# Changing a minibinder against a UBP-type domain

The target is a UBP-type domain-containing protein from the Terrabacteria group.

Target sequence: MTVRTDPHLALVRPVTPRAPGCEECLATRSPWVHLRLCLTCGHVGCCDSSPNRHARRHAAADGHPIVASLEPGEDWRWCFVHEAFV

Starting binder: QKYEVYLNGDAEPEYFDEDFDFDYESLPKEKSEINFSVVIPKEDFEIFLKYIKEEAEKNGYEAEILYNAWPNPEDGTLYVNQKVIFKKLKQ

Predicted complex (target, then binder):
């Protein structure tokens, strides 16, 4: 796995997950597949394989393109702007 | 103590306490995989892990547990996303 330098890493902060599941899905009782943590603000959103793709939507709406996987055994970060591991 | 647990991406919570009541008869195969996400104090999470393994064995299953946990510095709780793999014991 190739990891890139990305200027959006300047937006990463020490964060704690804000919710025990996808925040928007919890509010609407919608399902998710996998969870992503916004590394700028702690938003928890559903992955691109999920019906609603809230992690991608949050990244675009709030200008927070860097997420980490919340899935057990996964330790990668992703930039939604550059579509690459960072 | 009673904790809201979210199973397999279902936004409707289940409630866990020391009498954890998982429906092992609903497991249709010799093994299955269940995801849990929960917010729980660290010491209670350690008890939760023990109960999962012990209750699975009582019901004829071996449980393998993988998890990620993030401590909340403000209150000593953990945000946990975990995967439990149940394998039916032969016999």
């Amino acid at each position: 796995m190739t990891v890139r330098t990305d200027p959006h890493l300047a937006l990463v902060r020490p964060v704690t997950p804000r919710a025990p599941g996808c925040e928007e899905c919890l509010a609407t009782r919608s399902p998710w597949v996998h969870l992503r943590l916004c590394l700028t603000c702690g938003h928890v959103g559903c992955c691109d394989s999920s019906p609603n793709r809230h992690a991608r939507r949050h990244a675009a709406a709030d200008g927070h393109p860097i997420v980490a996987s919340l899935e057990p055994g996964e330790d990668w970060r992703w930039c939604f702007v550059h579509e690459a591991f960072v | 103590q009673k904790y809201e647990v979210y199973l397999n991406g279902d936004a409707e919570p289940e409630y866990f306490d020391e009498d954890f009541d998982f429906d092992y008869e609903s497991l249709p195969k010799e093994k299955s995989e269940i995801n849990f996400s929960v917010v729980i104090p660290k010491e209670d999470f350690e008890i939760f892990l023990k109960y999962i393994k012990e209750e699975a064995e009582k019901n004829g299953y071996e449980a393998e547990i993988l998890y990620n946990a993030w401590p909340n510095p403000e209150d000593g709780t953990l945000y946990v996303n975990q995967k439990v793999i149940f394998k039916k014991l032969k016999q």

All structures and shifts in binding described here are predictions, not measurements.

## 1. What does Ala11→Lys + Leu66→Phe + Lys83→Val do to the binder?

Prediction: Computed affinity falls far below that of the starting design. Originally, the binder's loop residue Ala11 rests against target Leu26 and Arg29, while its strand residues Lys83 and, marginally, Leu66 meet target Pro72. Lysine might repel the target's Arg29, but the variant cannot be placed reliably, so the cause is uncertain.

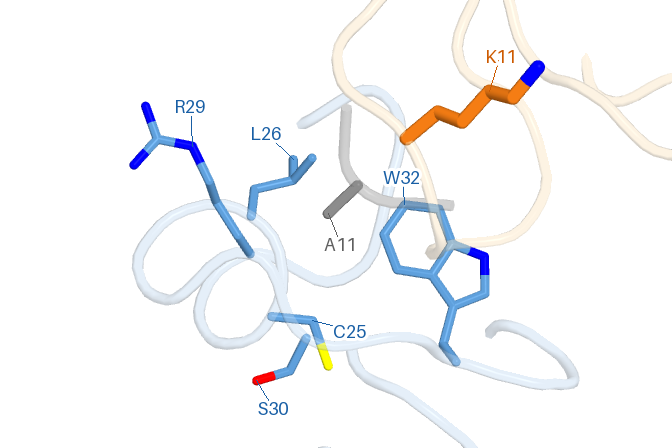
Ala11→Lys overlaid on the earlier pose, with the old side chain gray, the new one orange, and target residues including Leu26 and Arg29 blue. In every panel, a dashed line is a polar contact in that particular model; the text follows the consensus of the predictions, so the two can differ.

## 2. How does Asn68→Met + Tyr79→Gln + Asn81→Ser fare?

Prediction: This is a much poorer predicted binder than the start. On the original binder's strands, Asn68 and Asn81 hydrogen-bond to the target's Leu70–Glu71 stretch, and Tyr79 covers target Pro17, Ala19, Pro20 and Leu70. No dependable pose emerges, perhaps because polar and aromatic contacts are disturbed together.

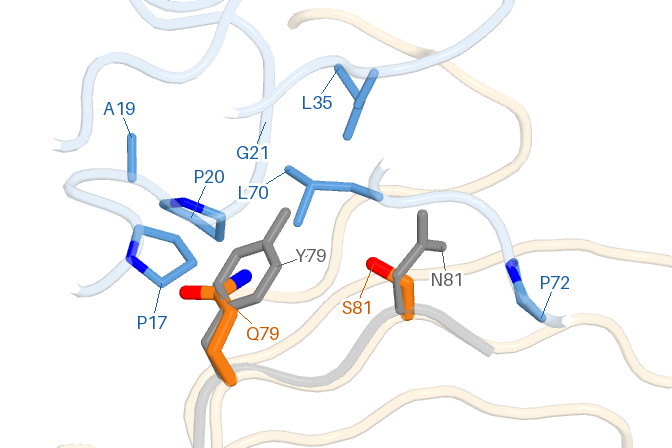
Tyr79→Gln and Asn81→Ser overlaid on the earlier pose, near target Pro17, Pro20 and Leu70.

## 3. What happens with Asn8→Phe + Gly9→Trp?

Prediction: Modelled affinity is far lower, and the pose is uncertain. In the starting binder's loop, Asn8 grazes target Trp32, and Gly9 makes a backbone-to-backbone hydrogen bond with it. Glycine allows backbone shapes that other residues resist, so bulky rings may distort this loop.

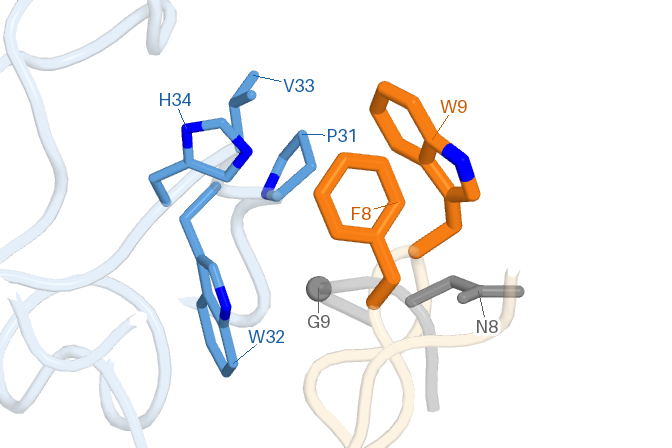
Asn8→Phe and Gly9→Trp near target Pro31, Trp32, Val33 and His34.

## 4. What follows from Asn8→Ile + Asn68→Ser?

Prediction: The pair is computed to be unfavorable, with no trustworthy pose. Serine may be too short to keep binder Asn68's hydrogen bond to the target's Glu71 backbone, and branched isoleucine may fit poorly beside target Trp32.

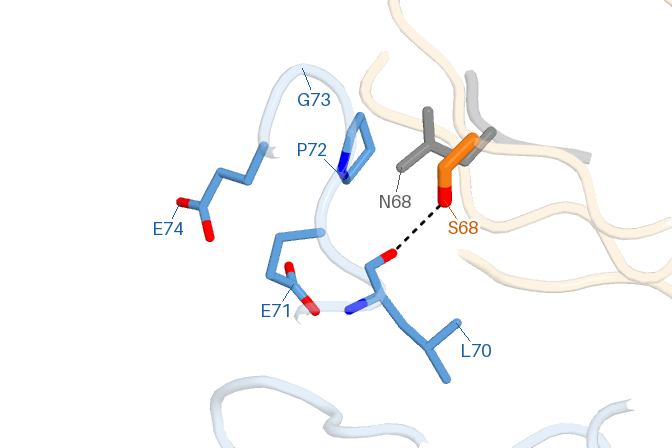
Asn68→Ser beside target Leu70 through Glu74.

## 5. How does Gly9→Ile + Asn72→His compare?

Prediction: It is inferior to the start by the score. The changes replace the binder's glycine that bonds to target Trp32 and its strand asparagine that lies against target Thr16. The new complex is too uncertain to show which contact suffers.

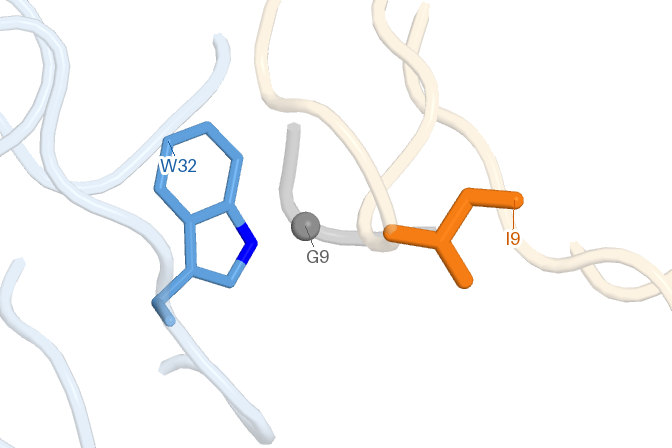
Gly9→Ile overlaid on the earlier pose, beside target Trp32.

## 6. What about Gly9→Gln + Ala11→Lys + Asn68→Trp?

Prediction: Computed affinity drops sharply, and no reliable pose remains. Larger side chains arrive where the binder met target Trp32, Leu26, Arg29 and the Glu71 backbone. Crowding is plausible, though no single change can be blamed.

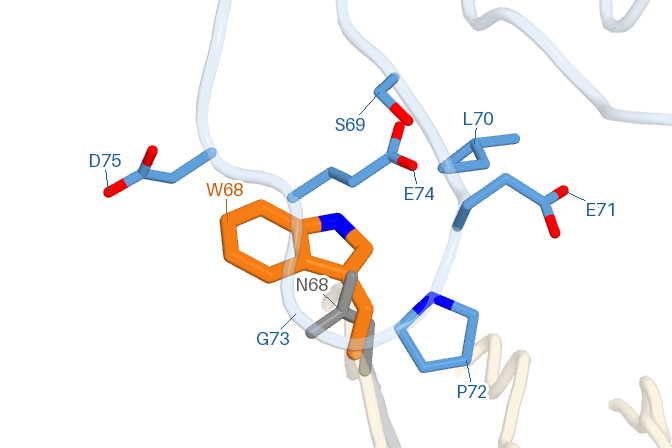
Asn68→Trp beside target Ser69 through Asp75.

## 7. Where does Gly9→Glu + Asn68→Glu lead?

Prediction: Modelled affinity is much lower, so the start remains the best design so far. The variant has no convincing placement. Glutamate may strain the binder loop at target Trp32, while binder Glu68 would bring negative charge toward target Glu71 and Glu74.

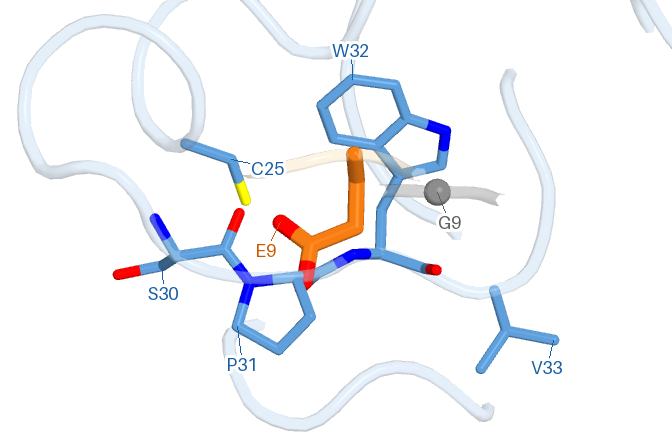
Gly9→Glu overlaid on the earlier pose, near target Pro31, Trp32 and Val33.

## 8. What is the effect of Glu12→Gln + Asn68→Arg?

Prediction: Computed affinity rises, and both changes are carried forward. Binder Arg68 trades asparagine's bond to the target's Glu71 backbone for hydrogen bonds to the backbone of target Ser69 and Glu74, and lies against target Pro72. A long, positive side chain plausibly suits this acidic loop.

Meanwhile, the binder's loop position 12 gives up its salt bridge with target Arg29, and binder Tyr79 loses contact with target Leu70. The gains apparently outweigh these losses, although neither change is tested alone.

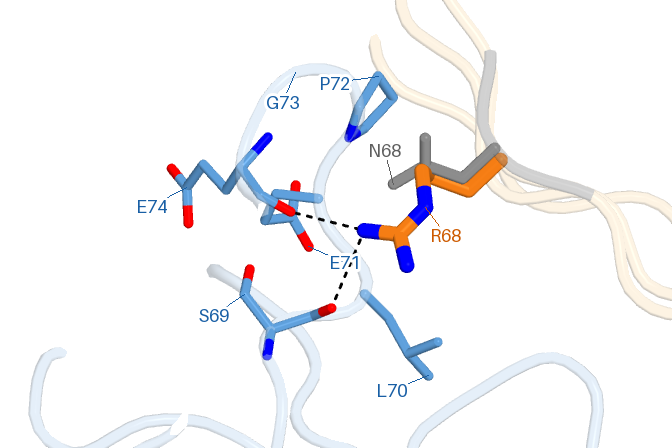
Asn68→Arg with target Ser69, Glu71, Pro72 and Glu74.

## 9. What comes of Gln12→Ile + Glu55→Gln?

Prediction: Modelled affinity is about the same as for design 8, which stays the best design so far. Binder residue 12 only brushes target Arg29 either way, and binder helix position 55 makes no lasting target contact. A new contact between binder Tyr79 and target Thr16 brings no evident benefit.

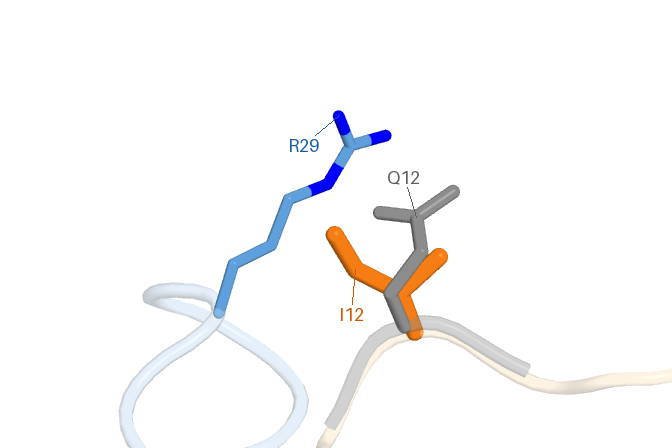
Gln12→Ile beside target Arg29.

## 10. How does Ala11→Gly + Trp70→Tyr perform?

Prediction: It is a far poorer predicted binder than design 8. Without alanine's methyl group, binder position 11 merely skims target Leu26 and Arg29. On the binder's strand, Tyr70 still meets target Pro17 and Leu70, though with a smaller ring system. Either change could thin the hydrophobic packing.

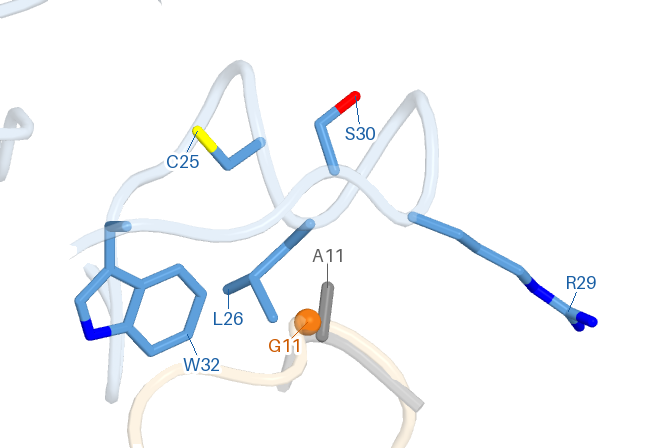
Ala11→Gly near target Leu26, Arg29, Ser30 and Trp32.

## 11. What does Gly9→Pro + Lys83→Glu bring?

Prediction: The combination is computed to be strongly unfavorable, and its pose is unresolved. Proline stiffens the backbone and lacks an amide hydrogen, which could disrupt binder Gly9's bond to target Trp32. Binder Lys83 only grazed target Pro72, but glutamate there might be repelled by the surrounding acidic loop.

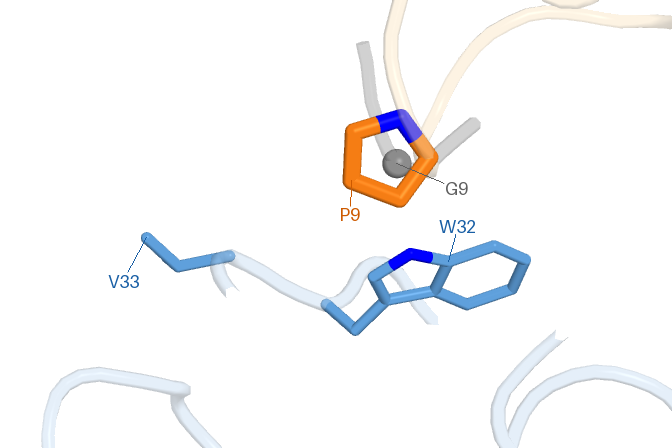
Gly9→Pro overlaid on the earlier pose, near target Trp32 and Val33.

## 12. How does Gly9→Val + Arg68→Asp turn out?

Prediction: Computed affinity falls steeply, with no dependable pose. Short, negative aspartate is unlikely to replace binder Arg68's bonds to the backbone of target Ser69 and Glu74. Valine may also hinder the binder loop's approach to target Trp32.

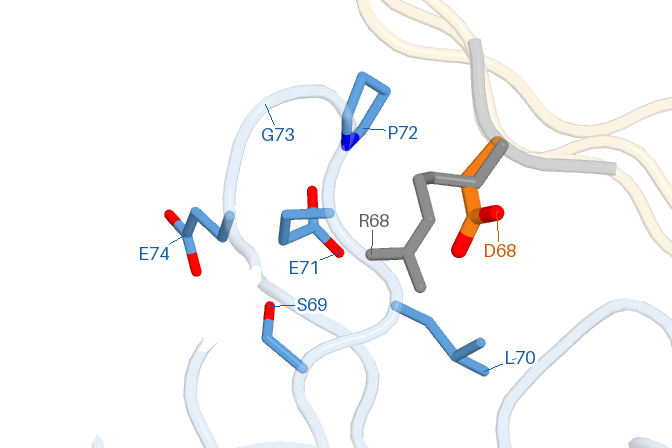
Arg68→Asp overlaid on the earlier pose, beside target Ser69 through Glu74.

## 13. What results from Ser37→Asp + Gln82→Arg?

Prediction: Modelled affinity is lower than for design 8. Binder strand position 37 exchanges its hydrogen bond to the target's Pro20 backbone for one to target Trp32, plus contact with target Leu35. Binder strand position 82 loses a faint touch on target Pro72, while binder Trp70 gains target Leu37. The cost of putting a charge among nonpolar residues may outweigh the new contacts.

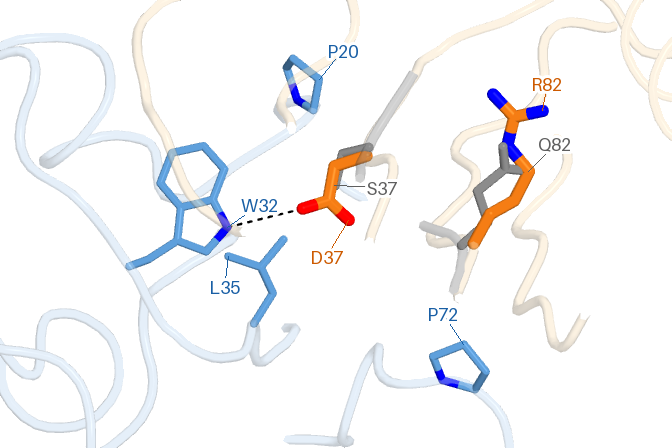
Ser37→Asp and Gln82→Arg with target Pro20, Trp32, Leu35 and Pro72.

## 14. What about Glu55→Gln + Tyr79→Trp?

Prediction: This is a better predicted binder than design 8, and both changes are kept. Binder Tyr79 had come to rest on target Arg18. Tryptophan instead spans target Pro17, Pro20, Leu35 and Leu70 and hydrogen-bonds to the target's Ala19 backbone. Binder Trp70 and Asn72 also pick up target Leu37 and Thr16, respectively.

Tryptophan's broad ring and NH group seem well matched to this patch. It is the likelier contributor, since binder position 55 has no stable target contact and Glu55→Gln was part of the neutral design 9.

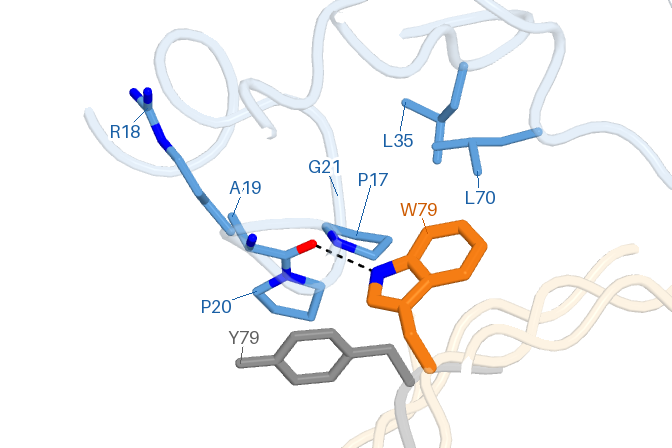
Tyr79→Trp among target Pro17, Ala19, Pro20, Leu35 and Leu70.

## 15. How does Gly9→Phe + Asp10→Leu + Ala11→Arg fare?

Prediction: By the score, it is inferior to design 14. The binder loop loses its backbone bond to target Trp32 and its packing against target Leu26 and Arg29. Instead, binder Leu10 and, faintly, Phe9 meet target Pro31.

Elsewhere, binder Trp79 gains packing against target Arg18 and Ala19 but loses its hydrogen bond, and the contacts with target Leu37 and Thr16 disappear. This suggests that the altered loop shifts the wider interface.

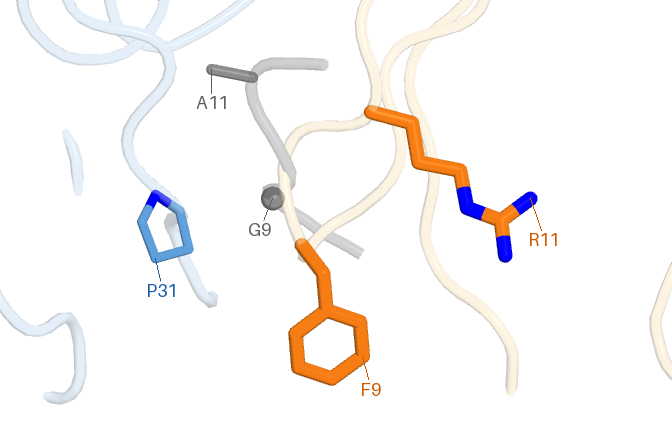
Gly9→Phe and Ala11→Arg near target Pro31, with the old binder overlaid on the new pose.

## 16. What happens with Pro28→Thr + Phe36→Met + Phe48→Met?

Prediction: Computed affinity is higher than for design 14, and all three changes are kept. These binder positions lie in a loop, a strand and the helix, respectively. None holds a persistent target contact before or after, so the contacts do not explain the gain.

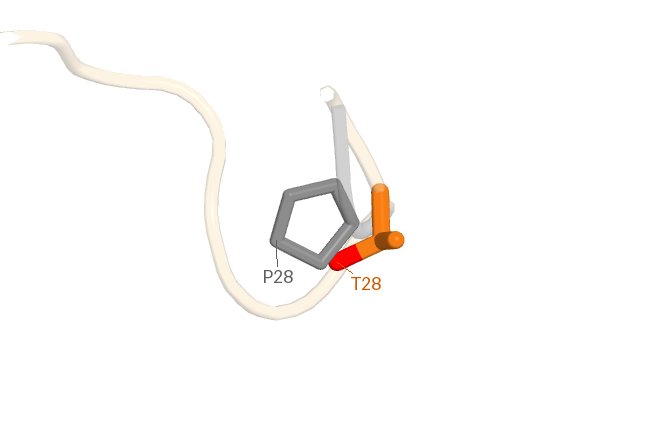
Pro28→Thr, with no target residue near enough to be drawn.

## The final design and what the target wants

Design 16 is the best overall, a far better predicted binder than the start, with a confidently modelled interface. It carries Glu12→Gln + Pro28→Thr + Phe36→Met + Phe48→Met + Glu55→Gln + Asn68→Arg + Tyr79→Trp.

Final binder: QKYEVYLNGDAQPEYFDEDFDFDYESLTKEKSEINMSVVIPKEDFEIMLKYIKEQAEKNGYEAEILYRAWPNPEDGTLWVNQKVIFKKLKQ

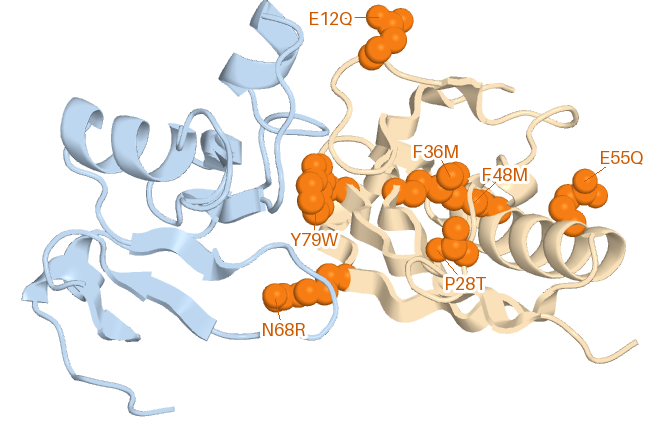
The final complex, with the target pale blue, the binder pale orange and side chains that differ from the start as orange spheres.

The predictions favor large aromatics, binder Trp70 and Trp79, over the target's proline- and leucine-rich patch, and a long, positive Arg68 at the target's acidic loop. They also favor a compact binder loop, with Gly9 bonding to the target's Trp32 backbone and Ala11 against target Leu26 and Arg29.

Small polar binder residues add hydrogen bonds: Ser37 to target Pro20, and Asn81 to target Leu70 and Glu71. Binder Tyr6 and Val39, never varied, cover target Pro20, and binder Asn72 meets target Thr16. The salt bridge to target Arg29 appears dispensable.

Because changes always came in groups, these preferences are inferences. With that caution, the predictions argue against replacing binder Gly9 or Ala11, placing acidic residues at binder positions 37 or 68, and shrinking the binder's aromatics at 70 and 79.